The target is the NADP-binding domain of a protein annotated as a 6-phosphogluconate dehydrogenase, from the bacterium Halomonas aquamarina; the chain shown may be one domain of a longer protein. Enzymes of this family oxidise 6-phosphogluconate in the pentose phosphate pathway.

Target sequence: MKQERIGFIGLGLMGKEMARHILRCGYPLTVLAHRNRSPLEAPCQEGATEVSTPAEMAKNSDIVFICVQTSEQVSEIVSGTESLMDGINT

The binder is a nanobody of 122 residues, a single antibody domain that contacts its target mainly through three loops, CDR1, CDR2 and CDR3. Both chains are numbered sequentially from their first residue, not by an antibody scheme.

Starting binder sequence: QVQLVESGGGSAQPGGSLRLSCAVSGSISSILYLGWFRQAPGKQRELVARIFSKDDSTNYADSVKGRFTISRDNGWNTVYLQSNSLKPEDSAVYYCNVNTFNSAFNVLRWYWGQGTQVTVSS

Here is the predicted structure of the unmutated complex.
């Protein structure tokens, strides 16, 4: 059985715990680079791959979880600049 | 389990037509779009056409506008690509694609068919 490739956007308090769980279940995990590097440290030490944009994440993922604070942020991630939709287009 | 099965591929002469179909089976909910992508040898996979579930609005690649038409059945069980005025540059493997967004959990998922070959003789 193939393991699905998982992307995760939003490493706040809840997101960090969800990302750790995904890694511990053995899924390949991609996380999104951020200027604040602190939330990325544990996931990357535990084997997550870092990408620079949602578009890059989409190219490497079968499923993407978005755990951010506002629907405006969700909309930008899904269909904005260098968005998840752009990654499939290119 | 969701399955996408393409059909209708094959060989065509320049200026000819093919009608591609994609049968969508399994439990799919929260569809954002149904669509077609293609990949020629040595090239990246590119969008051909897609139709959005919300309003049936469409996106077409510039290279196919006016020649290709995407459509779907009323039940979202089948998506079609009517490919007219075919050119050698349209030769590629054509993939059916479904994108879903579960807004309750903010989860996007892409489903892909195995592809159907379209070959337009030069």
């Amino acid at each position: 059985m193939k393991q699905e490739r998982i992307g995760f956007i939003g490493l706040g308090l809840m997101g960090k715990e969800m990302a750790r769980h995904i890694l511990r279940c053995g899924y390949p995990l991609t996380v999104l680079a951020h200027r604040n590097r602190s939330p990325l440290e544990a996931p990357c030490q535990e084997g997550a791959t870092e990408v620079s944009t949602p578009a890059e994440m989409a190219k490497n993922s079968d499923i993407v979880f978005i755990c951010v604070q506002t629907s405006e942020q969700v909309s930008e991630i899904v269909s904005g600049t260098e968005s998840l939709m752009d990654g499939i287009n290119t | 389990q969701v399955q996408l099965v393409e059909s209708g591929g094959g060989s065509a002469q320049p200026g000819g037509s093919l009608r591609l179909s994609c049968a969508v089976s399994g439990s799919i909910s929260s569809i954002l779009y149904l669509g077609w992508f293609r990949q020629a040898p040595g090239k990246q996979r590119e969008l051909v056409a897609r139709i959005f579930s919300k309003d049936d609005s469409t996106n077409y690649a510039d290279s196919v506008k006016g020649r290709f038409t995407i459509s779907r059945d009323n039940g979202w069980n089948t998506v079609y690509l009517q490919s007219n005025s075919l050119k050698p540059e349209d030769s590629a493997v054509y993939y059916c694609n479904v994108n879903t967004f579960n807004s309750a959990f903010n989860v996007l998922r892409w489903y892909w068919g195995q592809g159907t070959q379209v070959t337009v003789s030069s």

The site on the target was largely nonpolar, with a polar rim. The strand I63, V64, F65 and I66 ran through it. Helix residues A58, V74, V78, L84 and M85 added more nonpolar surface, and D86 ended that group. The loop residues E4, S61, D62, G87, I88, N89 and T90 supplied charge, polarity and exposed backbone.

In the starting model, the binder's CDR3 lay along this strand. Backbone hydrogen bonds joined N106 to I66, L108 to V64 and W110 to D62. The side chain of L108 rested against V78 and L84, V107 touched F65, and R109 formed a salt bridge with E4. W110 covered A58, V64, L84 and I88. Y33 in CDR1 and F52 in CDR2 both met M85, while framework residue F37 touched I88.

All structures here are models, and every verdict on binding rests on a computed prediction about the interface, not on a measurement.

## Mutant 1: L108→A

The substitution L108→A, in CDR3, was expected to hurt binding. In the working design, here the starting binder, L108 paired with V64 through its backbone and lay against V78 and L84. A108 kept the backbone pairing but lost both side-chain contacts. F37 gained N89, F101 gained V74 and V107 gained I63. Lost nonpolar contact may have contributed, but the gains elsewhere leave that account incomplete. L108 stayed.

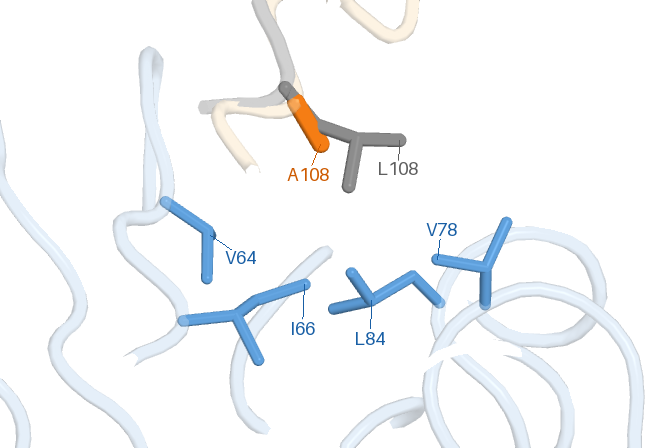
Close-up of L108→A with target residues V64, I66, V78 and L84; the old side chain is gray, the new one orange and the target blue. Only one of the repeated predictions is pictured each time, with dashes for its possible hydrogen bonds; the text counts only contacts that most of the models share.

## Mutant 2: N97→L

N97→L, near the start of CDR3, was expected to help. N97 had only grazed the target's I88, and L97 made no lasting contact of its own. The changes appeared around it: F101 reached V74 and W112 formed a hydrogen bond with N89, while Y33 lost its firm contact with M85. Exchanging a polar side chain for a nonpolar one may suit the surroundings of I88, though the contacts do not show this directly. The working design now carried N97→L.

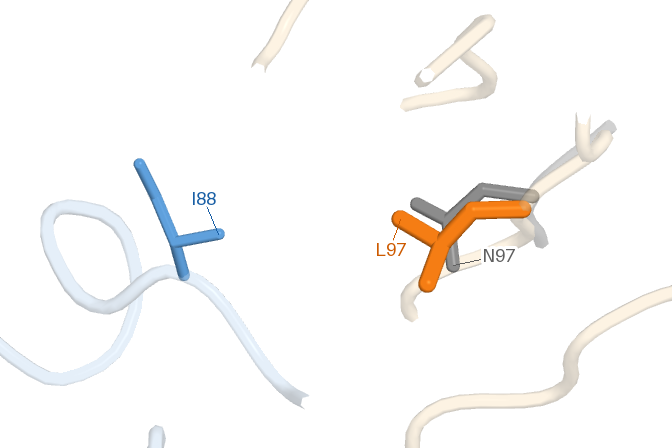
Close-up of N97→L with target residue I88.

## Mutant 3: F105→Y

F105→Y, in CDR3, was expected to make no real difference. Neither F105 nor Y105 held a lasting contact with the target. The added hydroxyl therefore had no evident partner there, which fits the flat result. The working design kept F105.

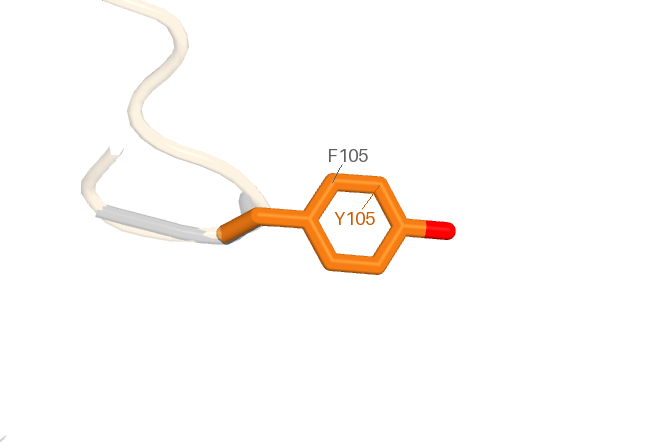
Close-up of F105→Y, with no target residue near enough to be drawn.

## Mutant 4: Y33→I

With Y33→I, in CDR1, binding was expected to be hurt badly. Y33 made only a marginal contact with M85 in the working design, and the model could not place I33 reliably. The substitution removed an aromatic ring and its polar hydroxyl, and either loss might matter. So slight a contact does not explain so large a drop. Y33 was retained.

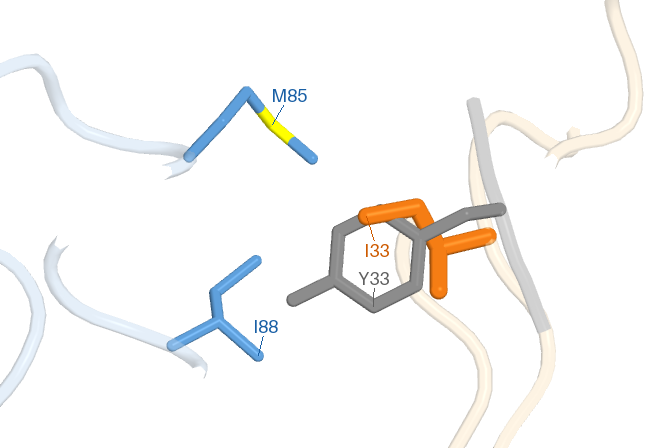
Close-up of Y33→I with target residues M85 and I88.

## Mutant 5: R109→Y

R109→Y, in CDR3, was expected to hurt binding severely. R109 had bridged to the acidic E4 and rested against I63; Y109 kept I63 but lost the salt bridge. Other contacts shifted too. N106 gained a side-chain hydrogen bond to the backbone of I66, and L108 touched I66, but F101 lost V78, W110 lost S61 and W112 lost its hydrogen bond with N89. The likeliest reason is the missing positive charge opposite E4, which an uncharged tyrosine cannot replace. R109 remained in the working design.

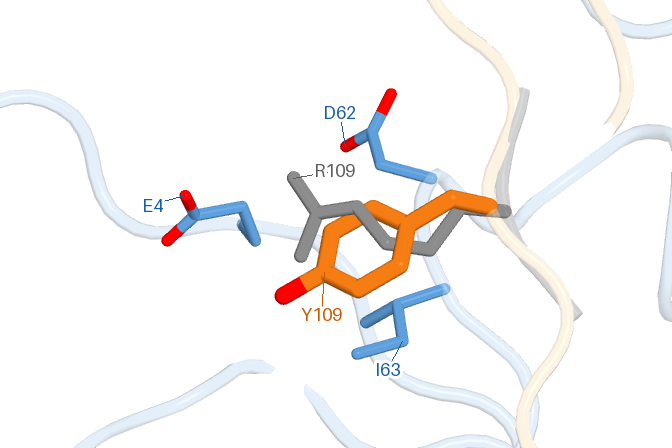
Close-up of R109→Y with target residues E4, D62 and I63.

## Mutant 6: N106→Y

N106→Y, in CDR3, was expected to hurt. The backbone pairing with I66 survived, as did the side-chain contact with that residue, and Y106 also reached V74. On contacts alone the mutant looked richer, so they do not account for its poorer standing. The larger ring may carry a cost that a contact list does not show. N106 was kept.

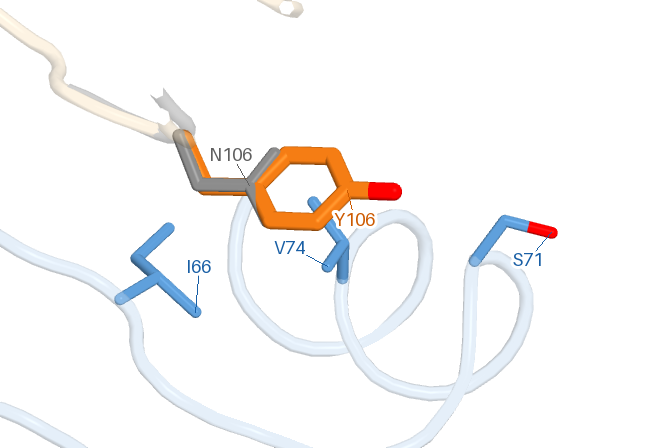
Close-up of N106→Y with target residues I66, S71 and V74.

## Mutant 7: F105→V

F105→V revisited a CDR3 position already tried as tyrosine, and was expected to leave binding about where it was. Like F105, V105 had no lasting contact with the target. Shrinking a side chain that the target does not feel would plausibly change little. The working design was unaltered.

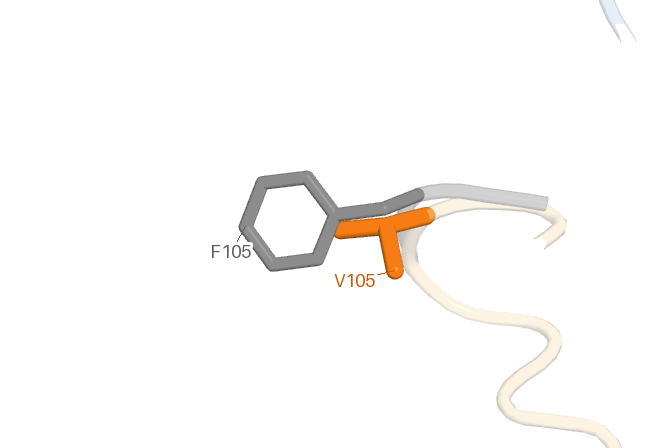
Close-up of F105→V, with no target residue near enough to be drawn.

## Mutant 8: R109→G

R109→G was expected to do serious harm. The salt bridge with E4 vanished, and G109 only grazed D62 and I63. The side chain of R50 exchanged its hydrogen bond to the backbone of M85 for one with N89. W110 gained I88 but lost N89, and W112 lost its hydrogen bond with N89. Glycine has no side chain to carry a charge, so, as with Y109, the lost attraction to E4 is a plausible cause. R109 was retained again.

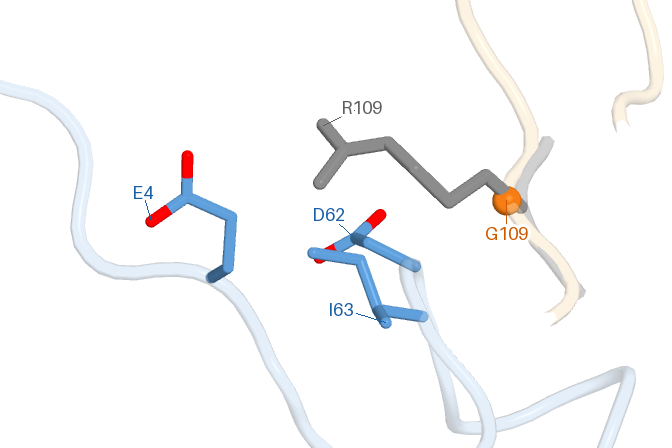
Close-up of R109→G with target residues E4, D62 and I63.

## Mutant 9: V107→I

V107→I, in CDR3, was expected to be neutral. V107 had touched I63 and F65, and I107 kept only F65. The two side chains are both nonpolar and differ little in size, which may be why the lost contact cost nothing noticeable. V107 stayed in place.

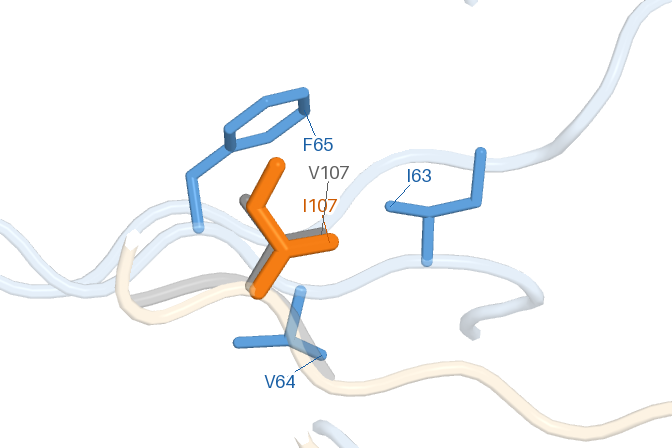
Close-up of V107→I with target residues I63, V64 and F65.

## Mutant 10: R50→T

R50→T, in CDR2, was expected to hurt binding greatly. The side chain of R50 made a hydrogen bond to the backbone of M85, and T50 could not be placed with confidence. Threonine is polar but much shorter and uncharged, so it probably could not stand in for arginine. R50 remained.

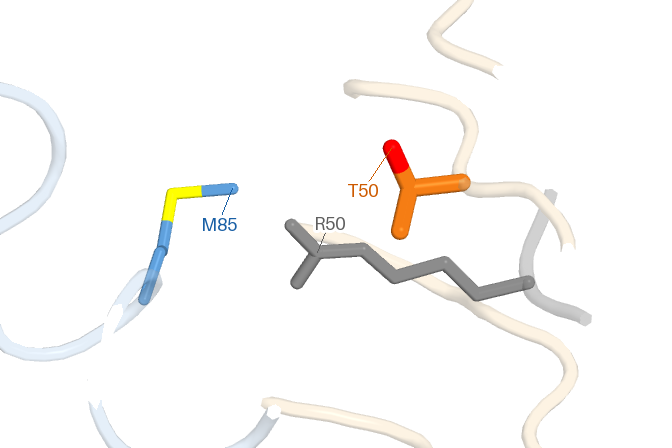
Close-up of R50→T with target residue M85.

## Mutant 11: R50→I

R50→I was likewise expected to be strongly damaging. The hydrogen bond to the M85 backbone was lost, and the model gave I50 no reliable position. Isoleucine's side chain is nonpolar and cannot form such a bond. That is a reasonable explanation, though the uncertain placement limits it. The working design still carried R50.

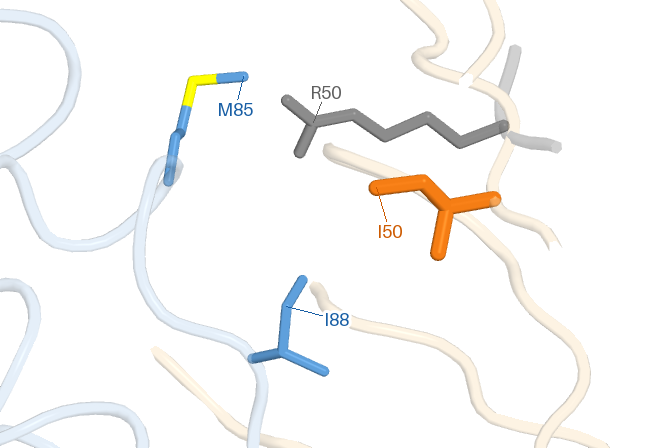
Close-up of R50→I with target residues M85 and I88.

## Mutant 12: F105→M

F105→M was expected to change nothing of note. M105, like F105, found no lasting partner on the target. A flexible nonpolar chain in place of an aromatic one seems to have mattered little where the target was out of reach. F105 was kept.

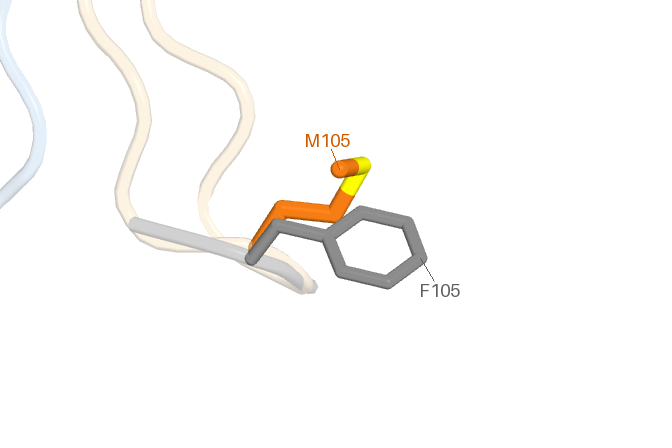
Close-up of F105→M, with no target residue near enough to be drawn.

## Mutant 13: R50→Y

R50→Y was expected to hurt binding by a wide margin. The arginine's hydrogen bond to the M85 backbone disappeared, and Y50 had no dependable placement. Tyrosine is large and can form hydrogen bonds, but it lacks arginine's charge and its long, flexible chain. Size and some polarity were apparently not enough. R50 stayed.

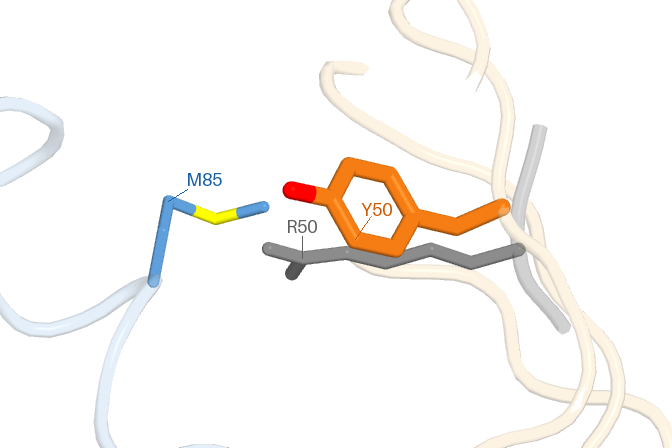
Close-up of R50→Y with target residue M85.

## Mutant 14: F52→Y

F52→Y, in CDR2, was expected to help. Y52 preserved the contact that F52 had made with M85. Nearby, the side chain of R50 gained hydrogen bonds to the backbones of D86 and G87. Tyrosine keeps the aromatic ring and adds a polar hydroxyl, which may suit a place where nonpolar M85 lies beside exposed backbone. The working design now carried N97→L/F52→Y.

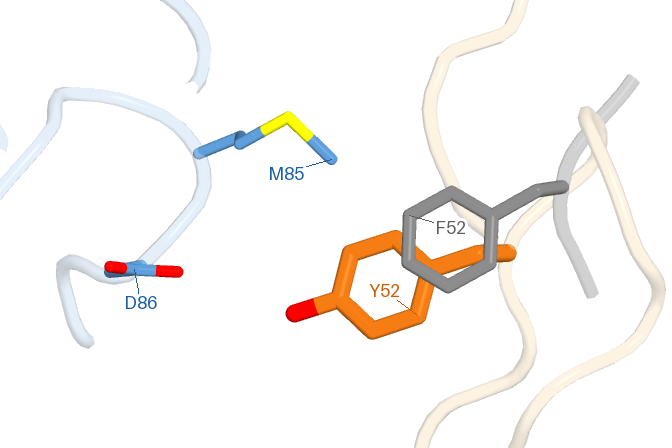
Close-up of F52→Y with target residues M85 and D86.

## Mutant 15: L32→N

L32→N, in CDR1, was expected to hurt binding heavily. L32 had rested against M85, whereas N32 made only a glancing contact. R50 lost its hydrogen bonds to the backbones of D86 and G87, and W110 lost S61. A polar asparagine is probably a poor match for the nonpolar side chain of M85. L32 was retained.

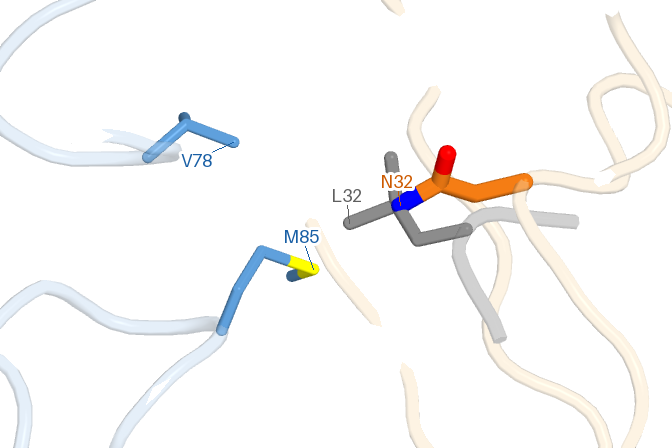
Close-up of L32→N with target residues V78 and M85.

## Mutant 16: F101→G

F101→G, in CDR3, was expected to be severely harmful. F101 had lain against V74 and V78, and G101 could not be positioned confidently. Glycine offers no side chain to cover those two valines, so the loss of a large nonpolar group is the natural inference. F101 was kept.

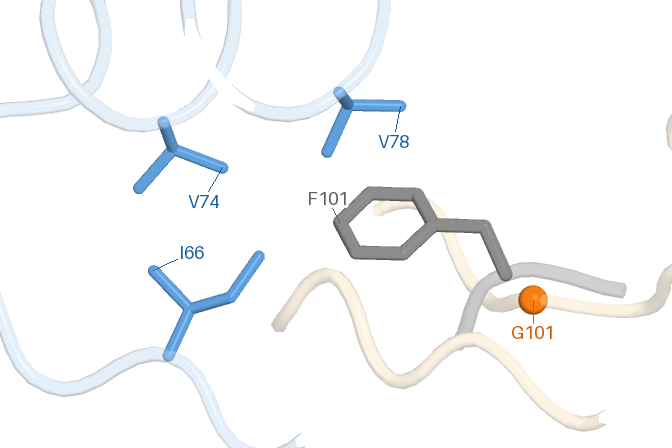
Close-up of F101→G, the variant laid onto the earlier design's pose, with target residues I66, V74 and V78.

## Mutant 17: L108→A, in the later background

L108→A was tried again, now alongside L97 and Y52, and was expected to help. As before, A108 kept its backbone pairing with V64 and gave up V78 and L84. This time L97 gained N89, F101 gained I66 and W110 gained I63. The smaller side chain may have let its neighbours settle closer, but the contacts do not prove it. Nor do they show which earlier substitution, if either, reversed the first verdict. The working design became N97→L/F52→Y/L108→A.

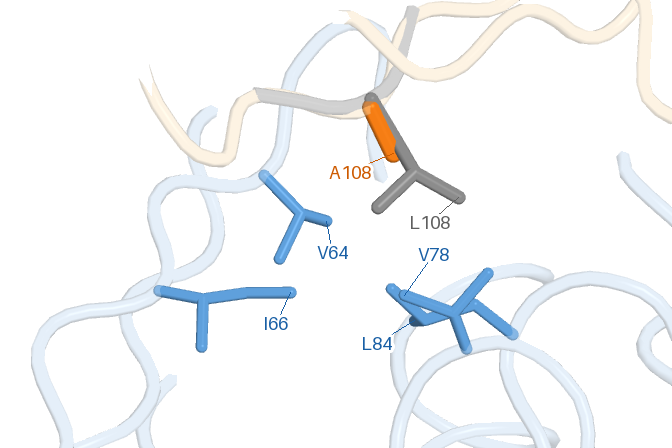
Close-up of L108→A in the later background with target residues V64, I66, V78 and L84.

## Mutant 18: R50→L

R50→L was expected to hurt binding very much. The side chain of R50 now formed hydrogen bonds to the backbones of M85, D86 and G87; L50 lost them all and touched I88 instead. Y33 also gained I88, but L32 lost V78 and M85, and L47 lost I88. One new nonpolar contact probably could not repay the lost hydrogen bonds. R50 stayed.

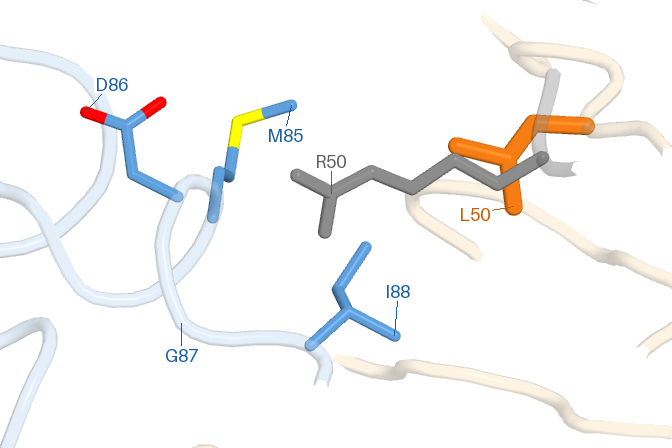
Close-up of R50→L with target residues M85, D86, G87 and I88.

## Mutant 19: L32→N, in the later background

L32→N, repeated in the newer design, was again expected to hurt badly. L32 had touched V78 and M85, and N32 held only M85. Hydrogen bonds from the side chains of R50 to the D86 backbone and of Y52 to the M85 backbone were lost, as was L97's contact with N89. The same mismatch between a polar side chain and nonpolar surface fits both attempts. L32 was retained.

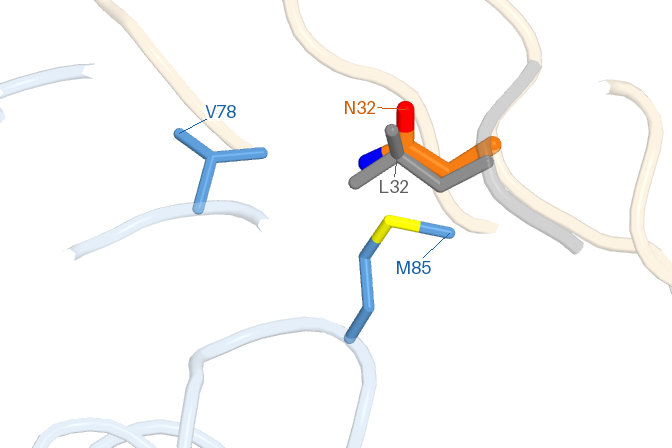
Close-up of L32→N in the later background with target residues V78 and M85.

## The final design

The best design overall was the starting binder with N97→L/F52→Y/L108→A. Together these were expected to help greatly relative to the start, and the model of the interface was confident.

Final binder sequence: QVQLVESGGGSAQPGGSLRLSCAVSGSISSILYLGWFRQAPGKQRELVARIYSKDDSTNYADSVKGRFTISRDNGWNTVYLQSNSLKPEDSAVYYCLVNTFNSAFNVARWYWGQGTQVTVSS

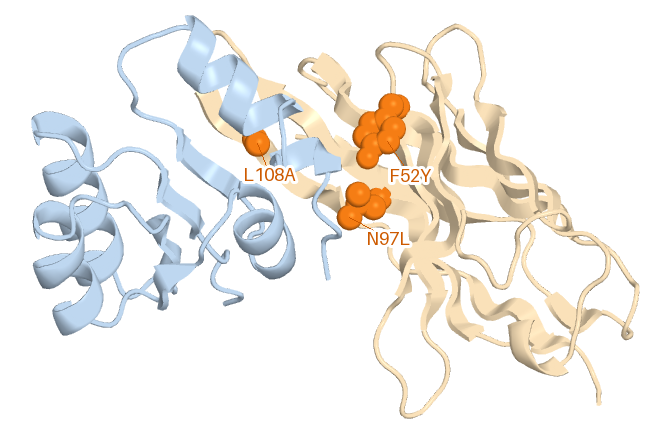
The whole final complex, with the target pale blue, the binder pale orange and the side chains that differ from the start shown as orange spheres.

## What this target wants from a binder

The predictions favored a binder that met the target's M85 to G87 stretch with both nonpolar contact and hydrogen bonds. Arginine at position 50 was the clearest requirement: threonine, isoleucine, tyrosine and leucine were all expected to hurt greatly. Beside it, position 32 called for a nonpolar side chain against M85 and V78, and asparagine failed there in two backgrounds. Position 52 favored tyrosine over phenylalanine. Tyrosine at 33 should be kept, although only isoleucine was tested and the contacts did not explain its cost.

Along the strand, position 109 needed a positive charge facing E4; neither tyrosine nor glycine sufficed. Position 101 needed bulk against V74 and V78, at least more than glycine provides. Position 107 accepted valine or isoleucine. At 106, asparagine was preferred to tyrosine, a reminder that an extra contact is not always a gain. Position 105 tolerated tyrosine, valine and methionine, so it offered little leverage on this target.

Two lessons carry more doubt. Leucine at 97 was favored over asparagine without a clear contact to explain it. Alanine at 108 was unfavorable in the starting binder but favorable once L97 and Y52 were present, so its value depended on its surroundings. A small side chain there is best considered with those partners, and a rejected substitution may merit another trial when the background changes.